# Side-chain replacements in a minibinder against a Bacteroidota epimerase

An arginine on one loop of the target meets a cluster of acidic side chains from the binder. It belongs to a nucleoside-diphosphate-sugar epimerase from Bacteroidota, and its partner is a 91-residue minibinder. All complexes described here are computed models, and all binding outcomes are predictions rather than measurements.

Target sequence: MVRTILITGATGYLGLKFVQSIIQEGYTICVLKRDSSNISNLKALSDNIKFYPSDDAGIDSAFKENNVDLIIHFATLYGRKGENIFEIKEANLDFPLRLLHAAVGNKVKYFLNTGTSLPYLTNHYSLFKSQFSEWLNYFSSQIVTINLLLEHFYGPDDDDSKFVTAMIGKMKKNVPDIELTAGTQLRDFIFIDDVISAYRCVIGNISLFSGFTDVPLGSGETVSIRNLVEIIKESSKSQTRLLFGSIPMRKTELLCSNADISILQNLGWTPKFSLNEGIKKTIDSYKL

Starting binder: GLSEEERGRAFFKLMKEFRKEIVEASEKGELLNKEDLLEFISKGGYTPEEKVRKLEEFMKEYAAQDDDFDPDEEQLMQIAQEVKDELKAQL

In silico complex, binder last:
Amino acid sequence: MVRTILITGATGYLGLKFVQSIIQEGYTICVLKRDSSNISNLKALSDNIKFYPSDDAGIDSAFKENNVDLIIHFATLYGRKGENIFEIKEANLDFPLRLLHAAVGNKVKYFLNTGTSLPYLTNHYSLFKSQFSEWLNYFSSQIVTINLLLEHFYGPDDDDSKFVTAMIGKMKKNVPDIELTAGTQLRDFIFIDDVISAYRCVIGNISLFSGFTDVPLGSGETVSIRNLVEIIKESSKSQTRLLFGSIPMRKTELLCSNADISILQNLGWTPKFSLNEGIKKTIDSYKL
Amino acid sequence: GLSEEERGRAFFKLMKEFRKEIVEASEKGELLNKEDLLEFISKGGYTPEEKVRKLEEFMKEYAAQDDDFDPDEEQLMQIAQEVKDELKAQL
């Protein structure tokens, strides 16, 4: 039975939403945080959350002071804001590997990782995430490891450097036009509430897992980038002109990304929000 | 002088041209490091403040096009950040 959860990335978009969803469930919640992290939103949720620095001493203290059953790793660095390769490596490979190694040494039962659906050679982010997943597998005889392969999630309050949020922002401002590719590639977009429910479903069924398991996490449906942008324009009632084809498509563009959600469905999970519903909720909450 | 609206259109046109040129240079393998991009942007006759603003807007627009960067796009963003930081240090 899971009683004590150690969480990384709890101040980030996904992590905070997750903590919000479980705060009344009776778990002992421990958070590893960097000194620069703003924990005010977490403290507003509960006075009983235990905070530790994310360095080696903080990790050691977290394990010594608590009987940690489950680690949920949300912390990530996408590499989309000019970060160098070694910053991306530290965040996506080096830090989580140190945490995993310490978890094995402290006999933690479960490690629930936030992975990616991106093919491993897509970029530095995807390569380091894939390399960490190999370590999850390597240690899986000593700690049960579950690697959630996330598709593109979106929702209210997400970072404005992400595509959905950026498009909503531009359209709410009625910018004159947006230059776009033809947008023929198919992608799986999943609403944030459905991501959170999938994590909770895995946790509720965590004793059914053994060894290392990759679990694809998405809506299970695809949309072209063109159609996604058209949905955003329609739902936002924007007058912005969409200049499809004004930017060339990548020669090596991935044609289709779609999660096979059968593992989650076999656990009783199904997404509850259509793309139209999720986009509308995101737009309705958007603050200019 | 130019009105605020006329300056806005001029800036938008310049950013569109700048973006096209930087992407083309990158595709030709001409922007492999910080020094290449510094040399590239020096040709435009811009003030350091204008160069920083151009890079900031470029990076914002480039990131917003797609969530799935490839390695060349990732490298270009890293180089842009390095040049931007160096130019800001001169201000």
């Amino acid at each position: 039975m899971v009683r004590t959860i150690l969480i990384t990335g709890a101040t980030g978009y996904l992590g905070l939403k997750f903590v919000q969803s479980i705060i009344q469930e009776g778990y002992t919640i421990c958070v590893l945080k960097r000194d620069s992290s703003n924990i005010s939103n977490l403290k507003a949720l509960s006075d009983n959350i235990k905070f530790y620095p994310s360095d080696d001493a903080g990790i050691d203290s977290a394990f010594k002071e608590n009987n940690v059953d489950l680690i949920i790793h949300f912390a990530t660095l996408y590499g989309r804001k000019g970060e160098n390769i070694f910053e991306i490596k530290e965040a996506n490979l080096d830090f989580p590997l140190r945490l995993l190694h310490a978890a094995v040494g402290n006999k933690v039962k479960y490690f629930l990782n936030t992975g990616t659906s991106l093919p491993y050679l897509t970029n530095h982010y995807s390569l380091f995430k894939s390399q960490f997943s190999e370590w999850l597998n390597y240690f899986s005889s000593q700690i049960v490891t579950i690697n959630l392969l996330l598709e593109h999630f979106y929702g209210p309050d997400d970072d404005d450097s992400k595509f959905v949020t950026a498009m909503i922002g531009k359209m709410k401002k009625n910018v004159p036009d947006i230059e776009l590719t033809a947008g023929t590639q198919l992608r799986d977009f999943i609403f944030i509430d459905d991501v959170i429910s999938a994590y909770r479903c895995v946790i509720g069924n965590i004793s059914l897992f053994s060894g290392f398991t990759d679990v694809p996490l998405g809506s299970g449906e695809t949309v072209s980038i063109r159609n996604l942008v058209e949905i955003i324009k329609e739902s936002s009632k924007s007058q912005t002109r969409l200049l499809f084809g004004s930017i060339p498509m990548r020669k090596t563009e991935l044609l289709c990304s779609n999660a096979d959600i059968s593992i989650l469905q076999n656990l009783g999970w199904t997404p509850k929000f259509s793309l139209n519903e999720g986009i509308k909720k995101t737009i309705d909450s958007y603050k200019l | 002088g130019l009105s605020e609206e006329e300056r806005g259109r001029a800036f938008f046109k310049l950013m569109k041209e700048f973006r096209k040129e930087i992407v083309e240079a990158s595709e030709k393998g001409e922007l492999l490091n910080k020094e290449d991009l510094l040399e590239f942007i020096s040709k435009g006759g811009y003030t350091p403040e204008e160069k920083v603003r151009k890079l900031e807007e470029f990076m914002k627009e480039y990131a917003a096009q797609d969530d799935d960067f490839d390695p060349d796009e990732e490298q270009l963003m890293q180089i842009a950040q390095e040049v931007k930081d160096e130019l800001k240090a001169q201000l």

That arginine is target R250. The binder's loop between helices 3 and 4 lies against it and also reaches target R80, H152, F163 and R187, while helices 1, 3 and 4 supply further contacts. Each trial is made on the best design so far, called the baseline, and compared with it.

## Trial 1: E73Y

Binder E73, in helix 4, rests against target R250 and forms a salt bridge with it. The predicted effect of E73Y on binding is detrimental. The variant cannot be placed reliably on the target, so its contacts are unknown, though the aromatic ring may be hard to accommodate. The baseline stays.

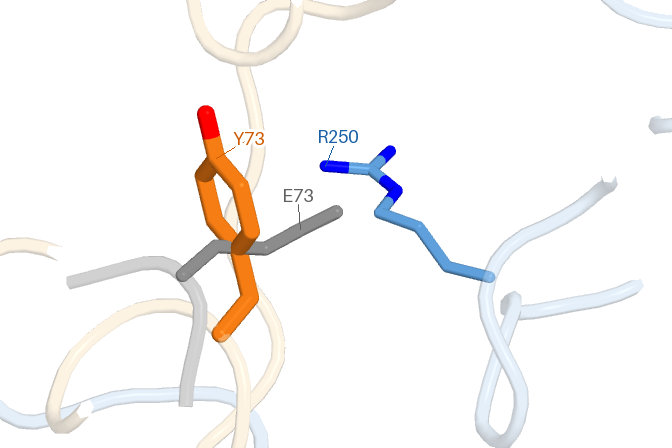
E73Y beside target R250, with the old side chain in gray, the new one in orange and target residues in blue. These views use one predicted model apiece and draw its polar contacts as dashes; the description keeps to bonds found in a majority of the models.

## Trial 2: E61D/E73G

E61D shortens a helix 3 acid paired with target K170, and E73G removes a side chain paired with target R250. The variant is expected to leave the binder about as able to bind as before, and it is not kept.

Binder D61 still reaches target K170, G73 makes no lasting contact, and backbone hydrogen bonds to target R80 disappear. Unless D61 compensates, the salt bridge at position 73 seems dispensable, which points to bulk as the trouble with tyrosine.

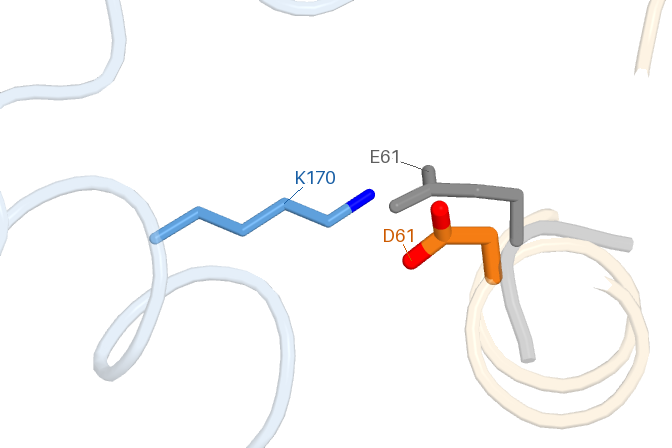
E61D beside target K170.

## Trial 3: K16H/A64L

Binder K16, in helix 1, forms a salt bridge with target E179, while A64, in helix 3, only grazes a patch including target F163, A166 and M167. Following K16H/A64L, the binder is predicted to bind about as tightly as the baseline, which stands.

Binder H16 hydrogen-bonds to target E179, and L64 settles against target A166 and M167. Polar contacts with target R80 are lost, perhaps cancelling the added hydrophobic packing.

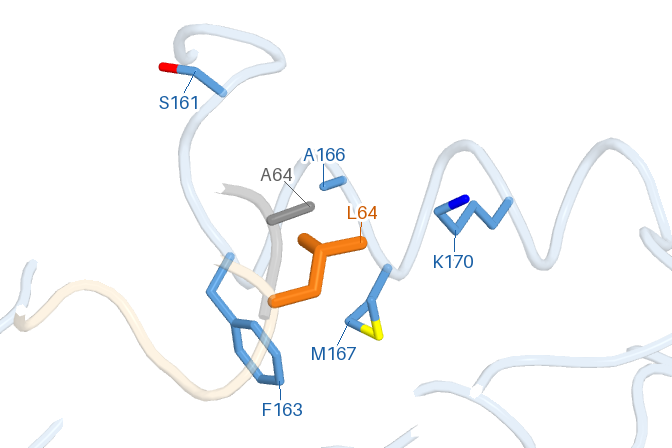
A64L among target S161, F163, A166, M167 and K170.

## Trial 4: F12I/E61R

Binder F12, in helix 1, lightly touches target D177, and binder E61 pairs with target K170. Due to F12I/E61R, the modelled interaction is undermined, and neither replacement is kept. No dependable arrangement of the complex emerges. Repulsion between the new arginine and the target lysine is plausible, but cannot be separated from the effect of F12I.

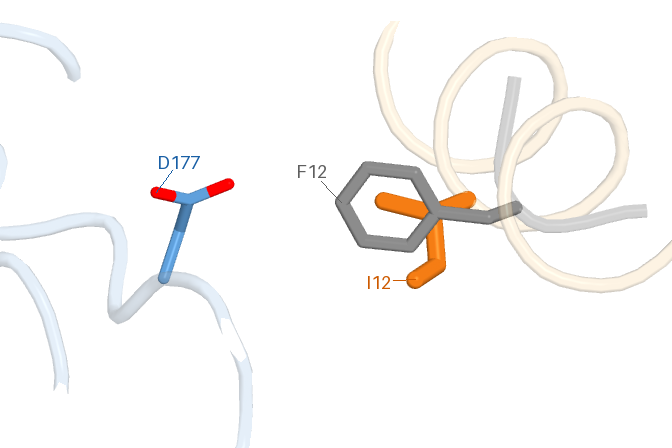
F12I beside target D177.

## Trial 5: D67E

Binder D67, in the loop, lies against target H152 and F163 and forms a salt bridge with target R80. D67E lengthens it by one methylene group. Predicted affinity improves, and the variant becomes the baseline.

E67 now fits against target H152, F163, R187 and I225, hydrogen-bonds to target Q185, and takes R187 as its salt-bridge partner in place of R80. The extra reach probably lets the carboxylate meet these polar groups while the carbon chain covers nonpolar surface.

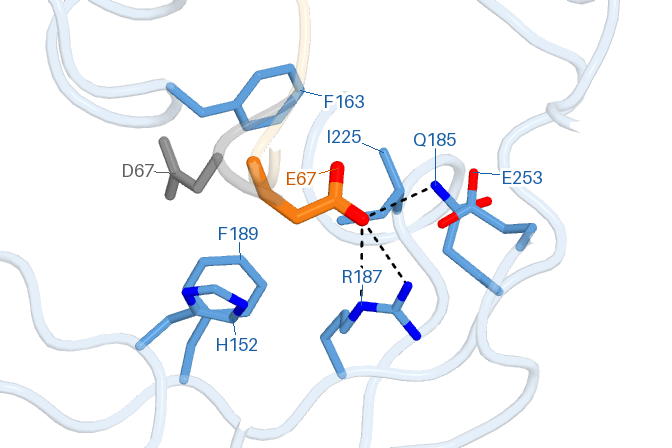
D67E among target H152, F163, Q185, R187 and I225.

## Trial 6: K60H/E67N

Binder K60, in helix 3, skims target D160, and binder E67 occupies the pocket by target R187. I'd call K60H/E67N a predicted loser for binding, so the baseline holds.

Binder H60 remains peripheral, and N67 gives up the pocket contacts, merely brushing target R80. The salt bridges of binder K16 and D68 also go. Lost length and charge at position 67 are the likeliest cause, although K60H may contribute.

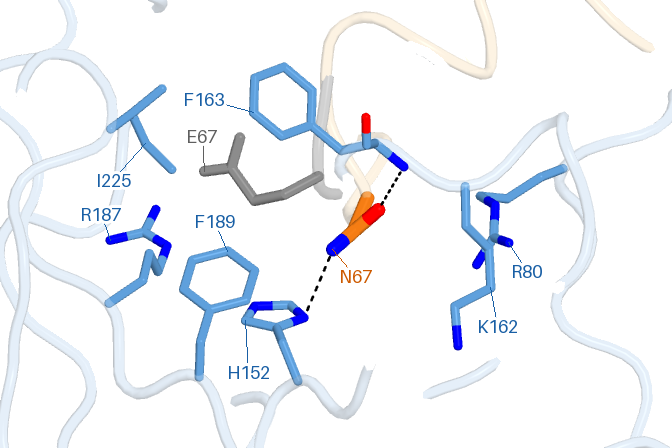
E67N with target R80, H152, F163, R187 and I225.

## Trial 7: Q65N

Binder Q65, in the loop, leans on target I247. Q65N keeps the amide on a shorter stem. Its computed effect on binding is unfavorable, and glutamine stays. N65 makes only glancing contact with target F163, K170 and I247, suggesting that the longer chain is needed to pack against the isoleucine.

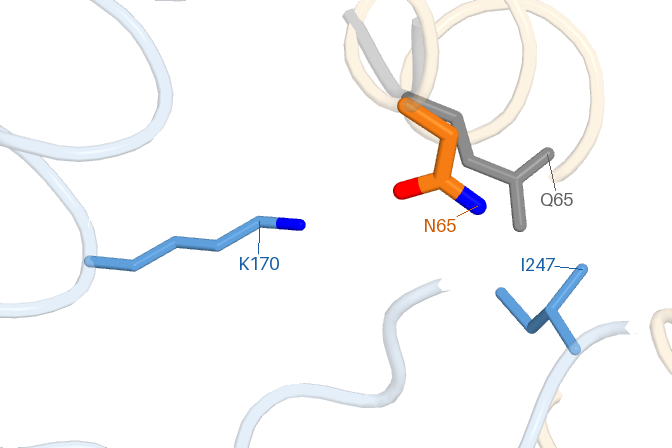
Q65N near target K170 and I247.

## Trial 8: D68N

Binder D68, also in the loop, hydrogen-bonds to target H152, pairs with target R187 and bonds through its backbone to target R250. The D68N variant is predicted to leave the binder better able to bind, and it is carried forward.

N68 retains only the hydrogen bond to H152, and binder E61 loses its salt bridge, so the contacts alone do not explain the gain. A neutral amide may cost less to bury, or ease repulsion within this acidic loop.

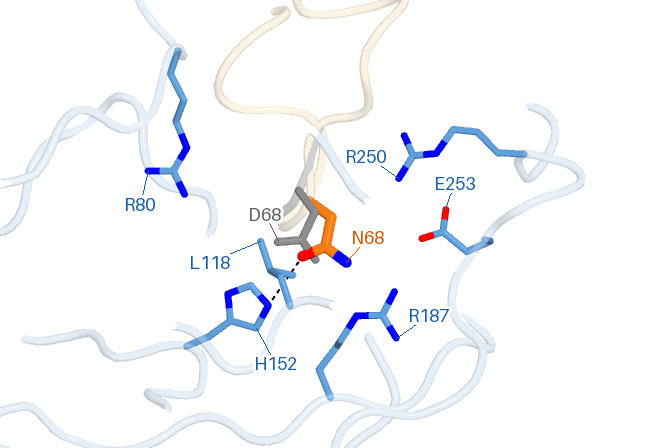
D68N among target L118, H152, R187, R250 and E253.

## Trial 9: P48K

Binder P48, in helix 3, has no persistent contact with the target. Following P48K, the binder is expected to bind far less tightly, and the baseline is unchanged.

K48 does not engage the target either. Salt bridges appear elsewhere, while binder E67 and N68 lose their hydrogen bonds to target Q185 and H152. Any effect is presumably indirect, and the contacts do not reveal its route.

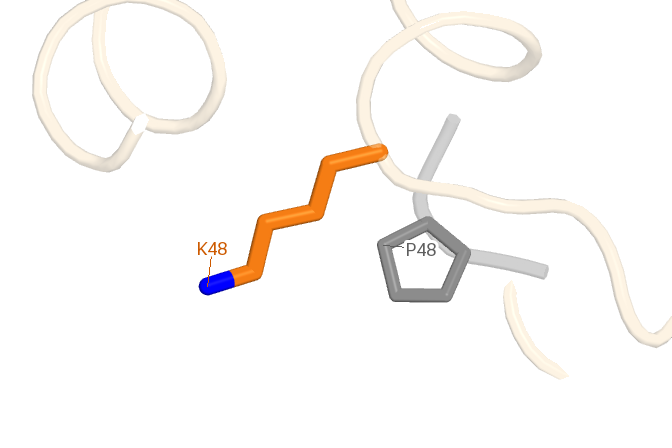
P48K, with no target residue close enough to be drawn.

## Trial 10: E67D/E74Q

E67D shortens the acid paired with target R187. E74Q neutralizes a helix 4 residue that lies against target N123 and hydrogen-bonds to target H124. Due to this pair, the predicted interaction is severely undermined, and both replacements are set aside.

Binder Q74 preserves the glutamate's contacts, but D67 holds only target H152. That retreat agrees with the earlier preference for glutamate at position 67, though this trial alone cannot apportion the loss.

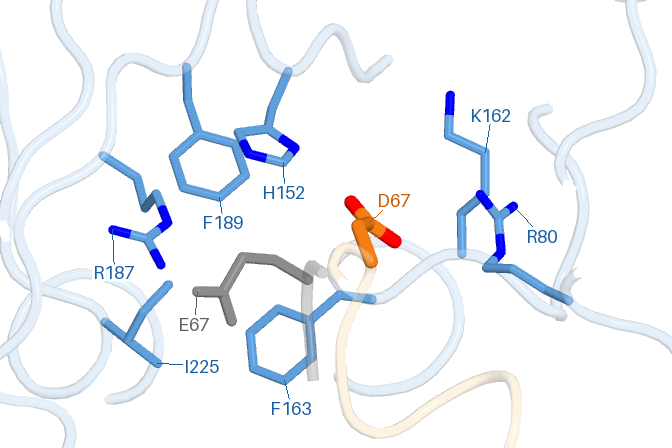
E67D with target R80, H152, F163, R187 and I225.

## Trial 11: E61D/A63H

In helix 3 of the baseline, E61 is only just in touch with target K170, and A63 sits against target R80. Predicted affinity for E61D/A63H is heavily compromised, so the variant is dropped.

Binder D61 pairs with target K170, and H63 lies against target A166 and M167. Meanwhile binder E67 loses its hydrogen bond to target Q185 and its packing with target R187. Since E61D was tolerated in another pairing, the larger histidine may be displacing the loop, but it is not tested alone.

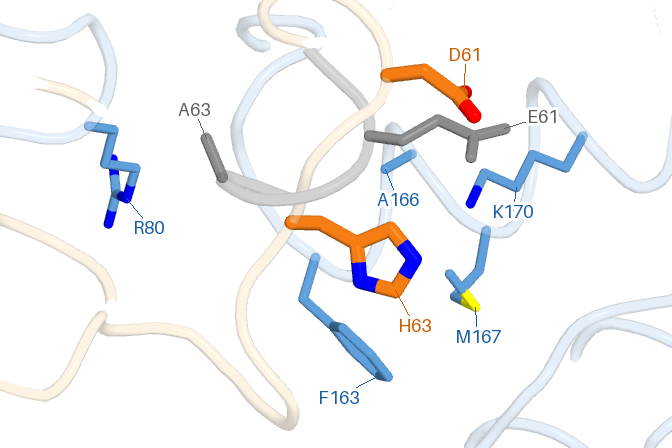
E61D/A63H with target R80, F163, A166, M167 and K170.

## Trial 12: A64N/E67T

Binder A64 now rests on target S161, and binder E67 reaches target Q185 and R187. On the predictions, I'd call A64N/E67T a loser by a wide margin, and the baseline remains.

Binder N64 meets target A166. T67 touches target H152, F163 and F189 but makes no salt bridge, and binder N68 loses its bond to H152. A short, branched, neutral residue seems a poor substitute for glutamate, although A64N may share responsibility.

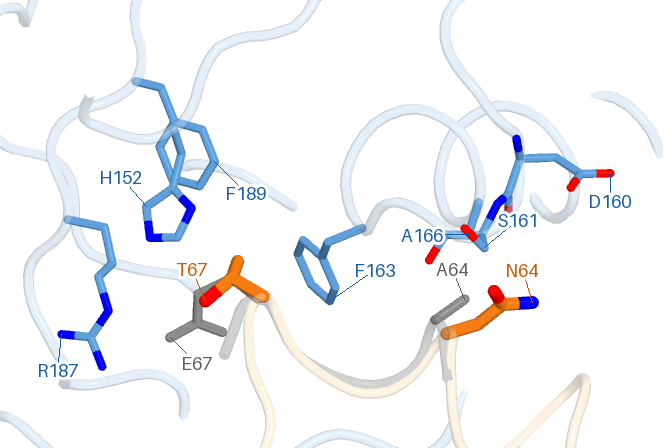
A64N/E67T among target H152, S161, F163, A166, R187 and F189.

## Trial 13: N68H

N68H puts an imidazole ring in place of the amide that hydrogen-bonds to target H152. The modelled effect on binding is detrimental, so asparagine is retained.

Binder H68 trades that bond for packing with target L118 and T122 and hydrogen bonds to target R250. Its neighbor E67 loses hold of target F163, Q185 and I225. The ring appears to gain its own contacts at the expense of more valuable ones next door.

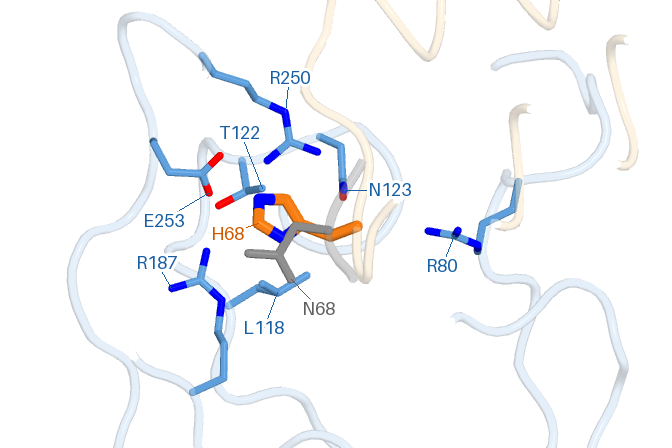
N68H with target L118, T122, N123, R187 and R250.

## Trial 14: E74Q

E74Q now comes alone, at the binder position facing target N123 and H124. The variant is expected to leave the binder less able to bind, and it is not adopted.

Q74 keeps the hydrogen bonds to H124 but no longer rests against N123. That packing or the negative charge may matter. The loss is smaller than with E67D/E74Q, implying that E67D adds a penalty of its own.

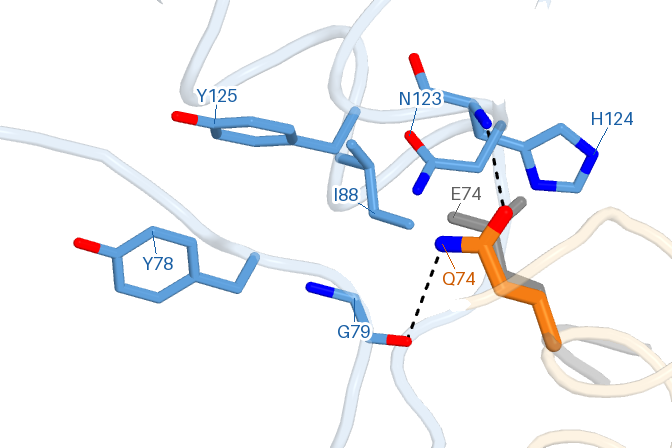
E74Q near target I88, N123, H124 and Y125.

## Trial 15: E74Q/M77W

The same replacement opposite target H124 is joined by M77W, at a helix 4 position that grazes target R80 and G82. Following E74Q/M77W, the binder is predicted to bind much less tightly, and the baseline stays.

The model offers no trustworthy placement from which to read contacts. Because the pair fares worse than E74Q alone, tryptophan probably adds a cost, perhaps by crowding the target loop.

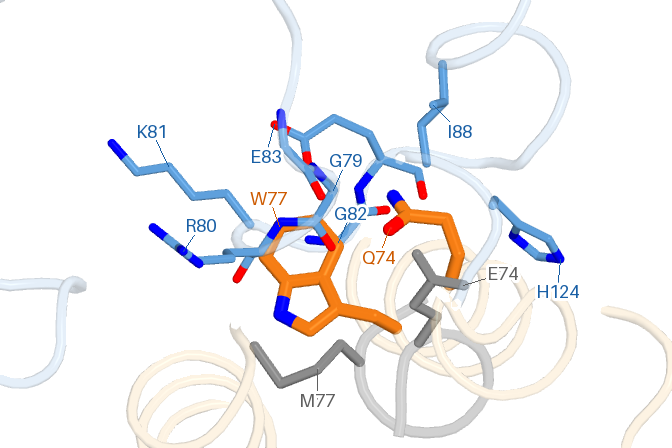
E74Q/M77W laid onto the earlier design's pose, with target R80, K81, G82 and H124.

## Trial 16: P48K/D70G

Binder P48 makes no stable target contact, whereas D70, in the loop, lies against target R250 and forms a salt bridge with it. Due to P48K/D70G, the predicted interaction is reinforced, and both replacements enter the baseline.

Binder K48 stays clear of the target, and G70 scarcely meets target T122 and R250. Elsewhere, binder E27 and E61 gain salt bridges to target K251 and K170, and binder Q78 gains a hydrogen bond to target H124, while some packing with target N84 and N123 is lost.

P48K alone was strongly unfavorable on the same baseline, so D70G accounts for the reversal, at least with K48 present. Glycine may let the loop relax, or relieve its crowded negative charge.

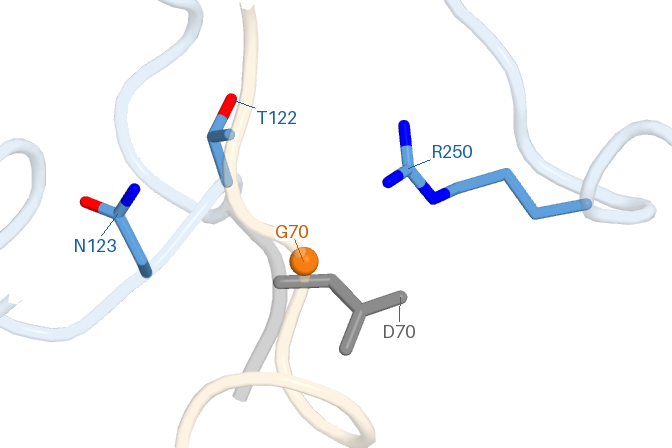
D70G near target T122, N123 and R250.

## The design carrying P48K/D67E/D68N/D70G

This variant is the best of the series. It is predicted to bind far better than the start, and its interface is modelled with confidence.

Final binder: GLSEEERGRAFFKLMKEFRKEIVEASEKGELLNKEDLLEFISKGGYTKEEKVRKLEEFMKEYAAQDENFGPDEEQLMQIAQEVKDELKAQL

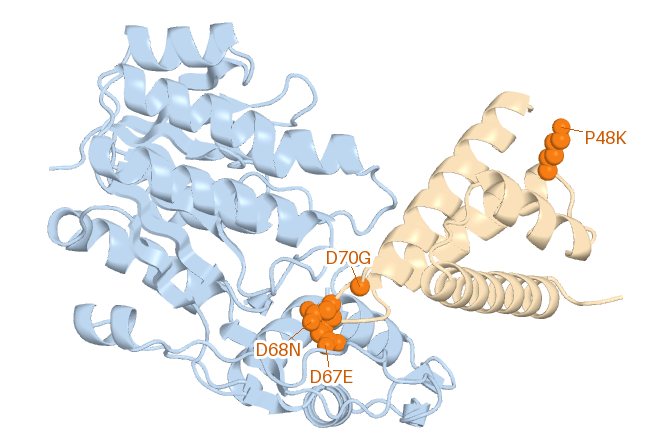
The whole final complex, with the target in pale blue, the binder in pale orange and side chains that differ from the start as orange spheres.

## What this target wants from a binder

The predictions favor an interface centered on the binder's loop. Position 67 does best as glutamate, long enough to lie against target F163 and I225 while reaching target Q185 and R187. Position 68 prefers asparagine, bonded to target H152, and position 65 prefers glutamine against target I247. Glycine is favored at 70 alongside K48, with no evidence that the lysine itself helps.

Around the loop, the models favor binder E74 against target H124 and retain an acid at 61 opposite target K170. Binder D66 and E73 pair with target R250, but more salt bridges are not always better, since those at positions 68 and 70 are given up in variants with improved predicted binding.

The predictions argue against shorter residues at binder positions 65 and 67, histidine at 68, glutamine at 74, tyrosine at 73 and P48K alone. Paired replacements also cast doubt on bulky side chains at 63 and 77 and a positive charge at 61. New contacts seem a poor bargain whenever they loosen the fit of binder E67.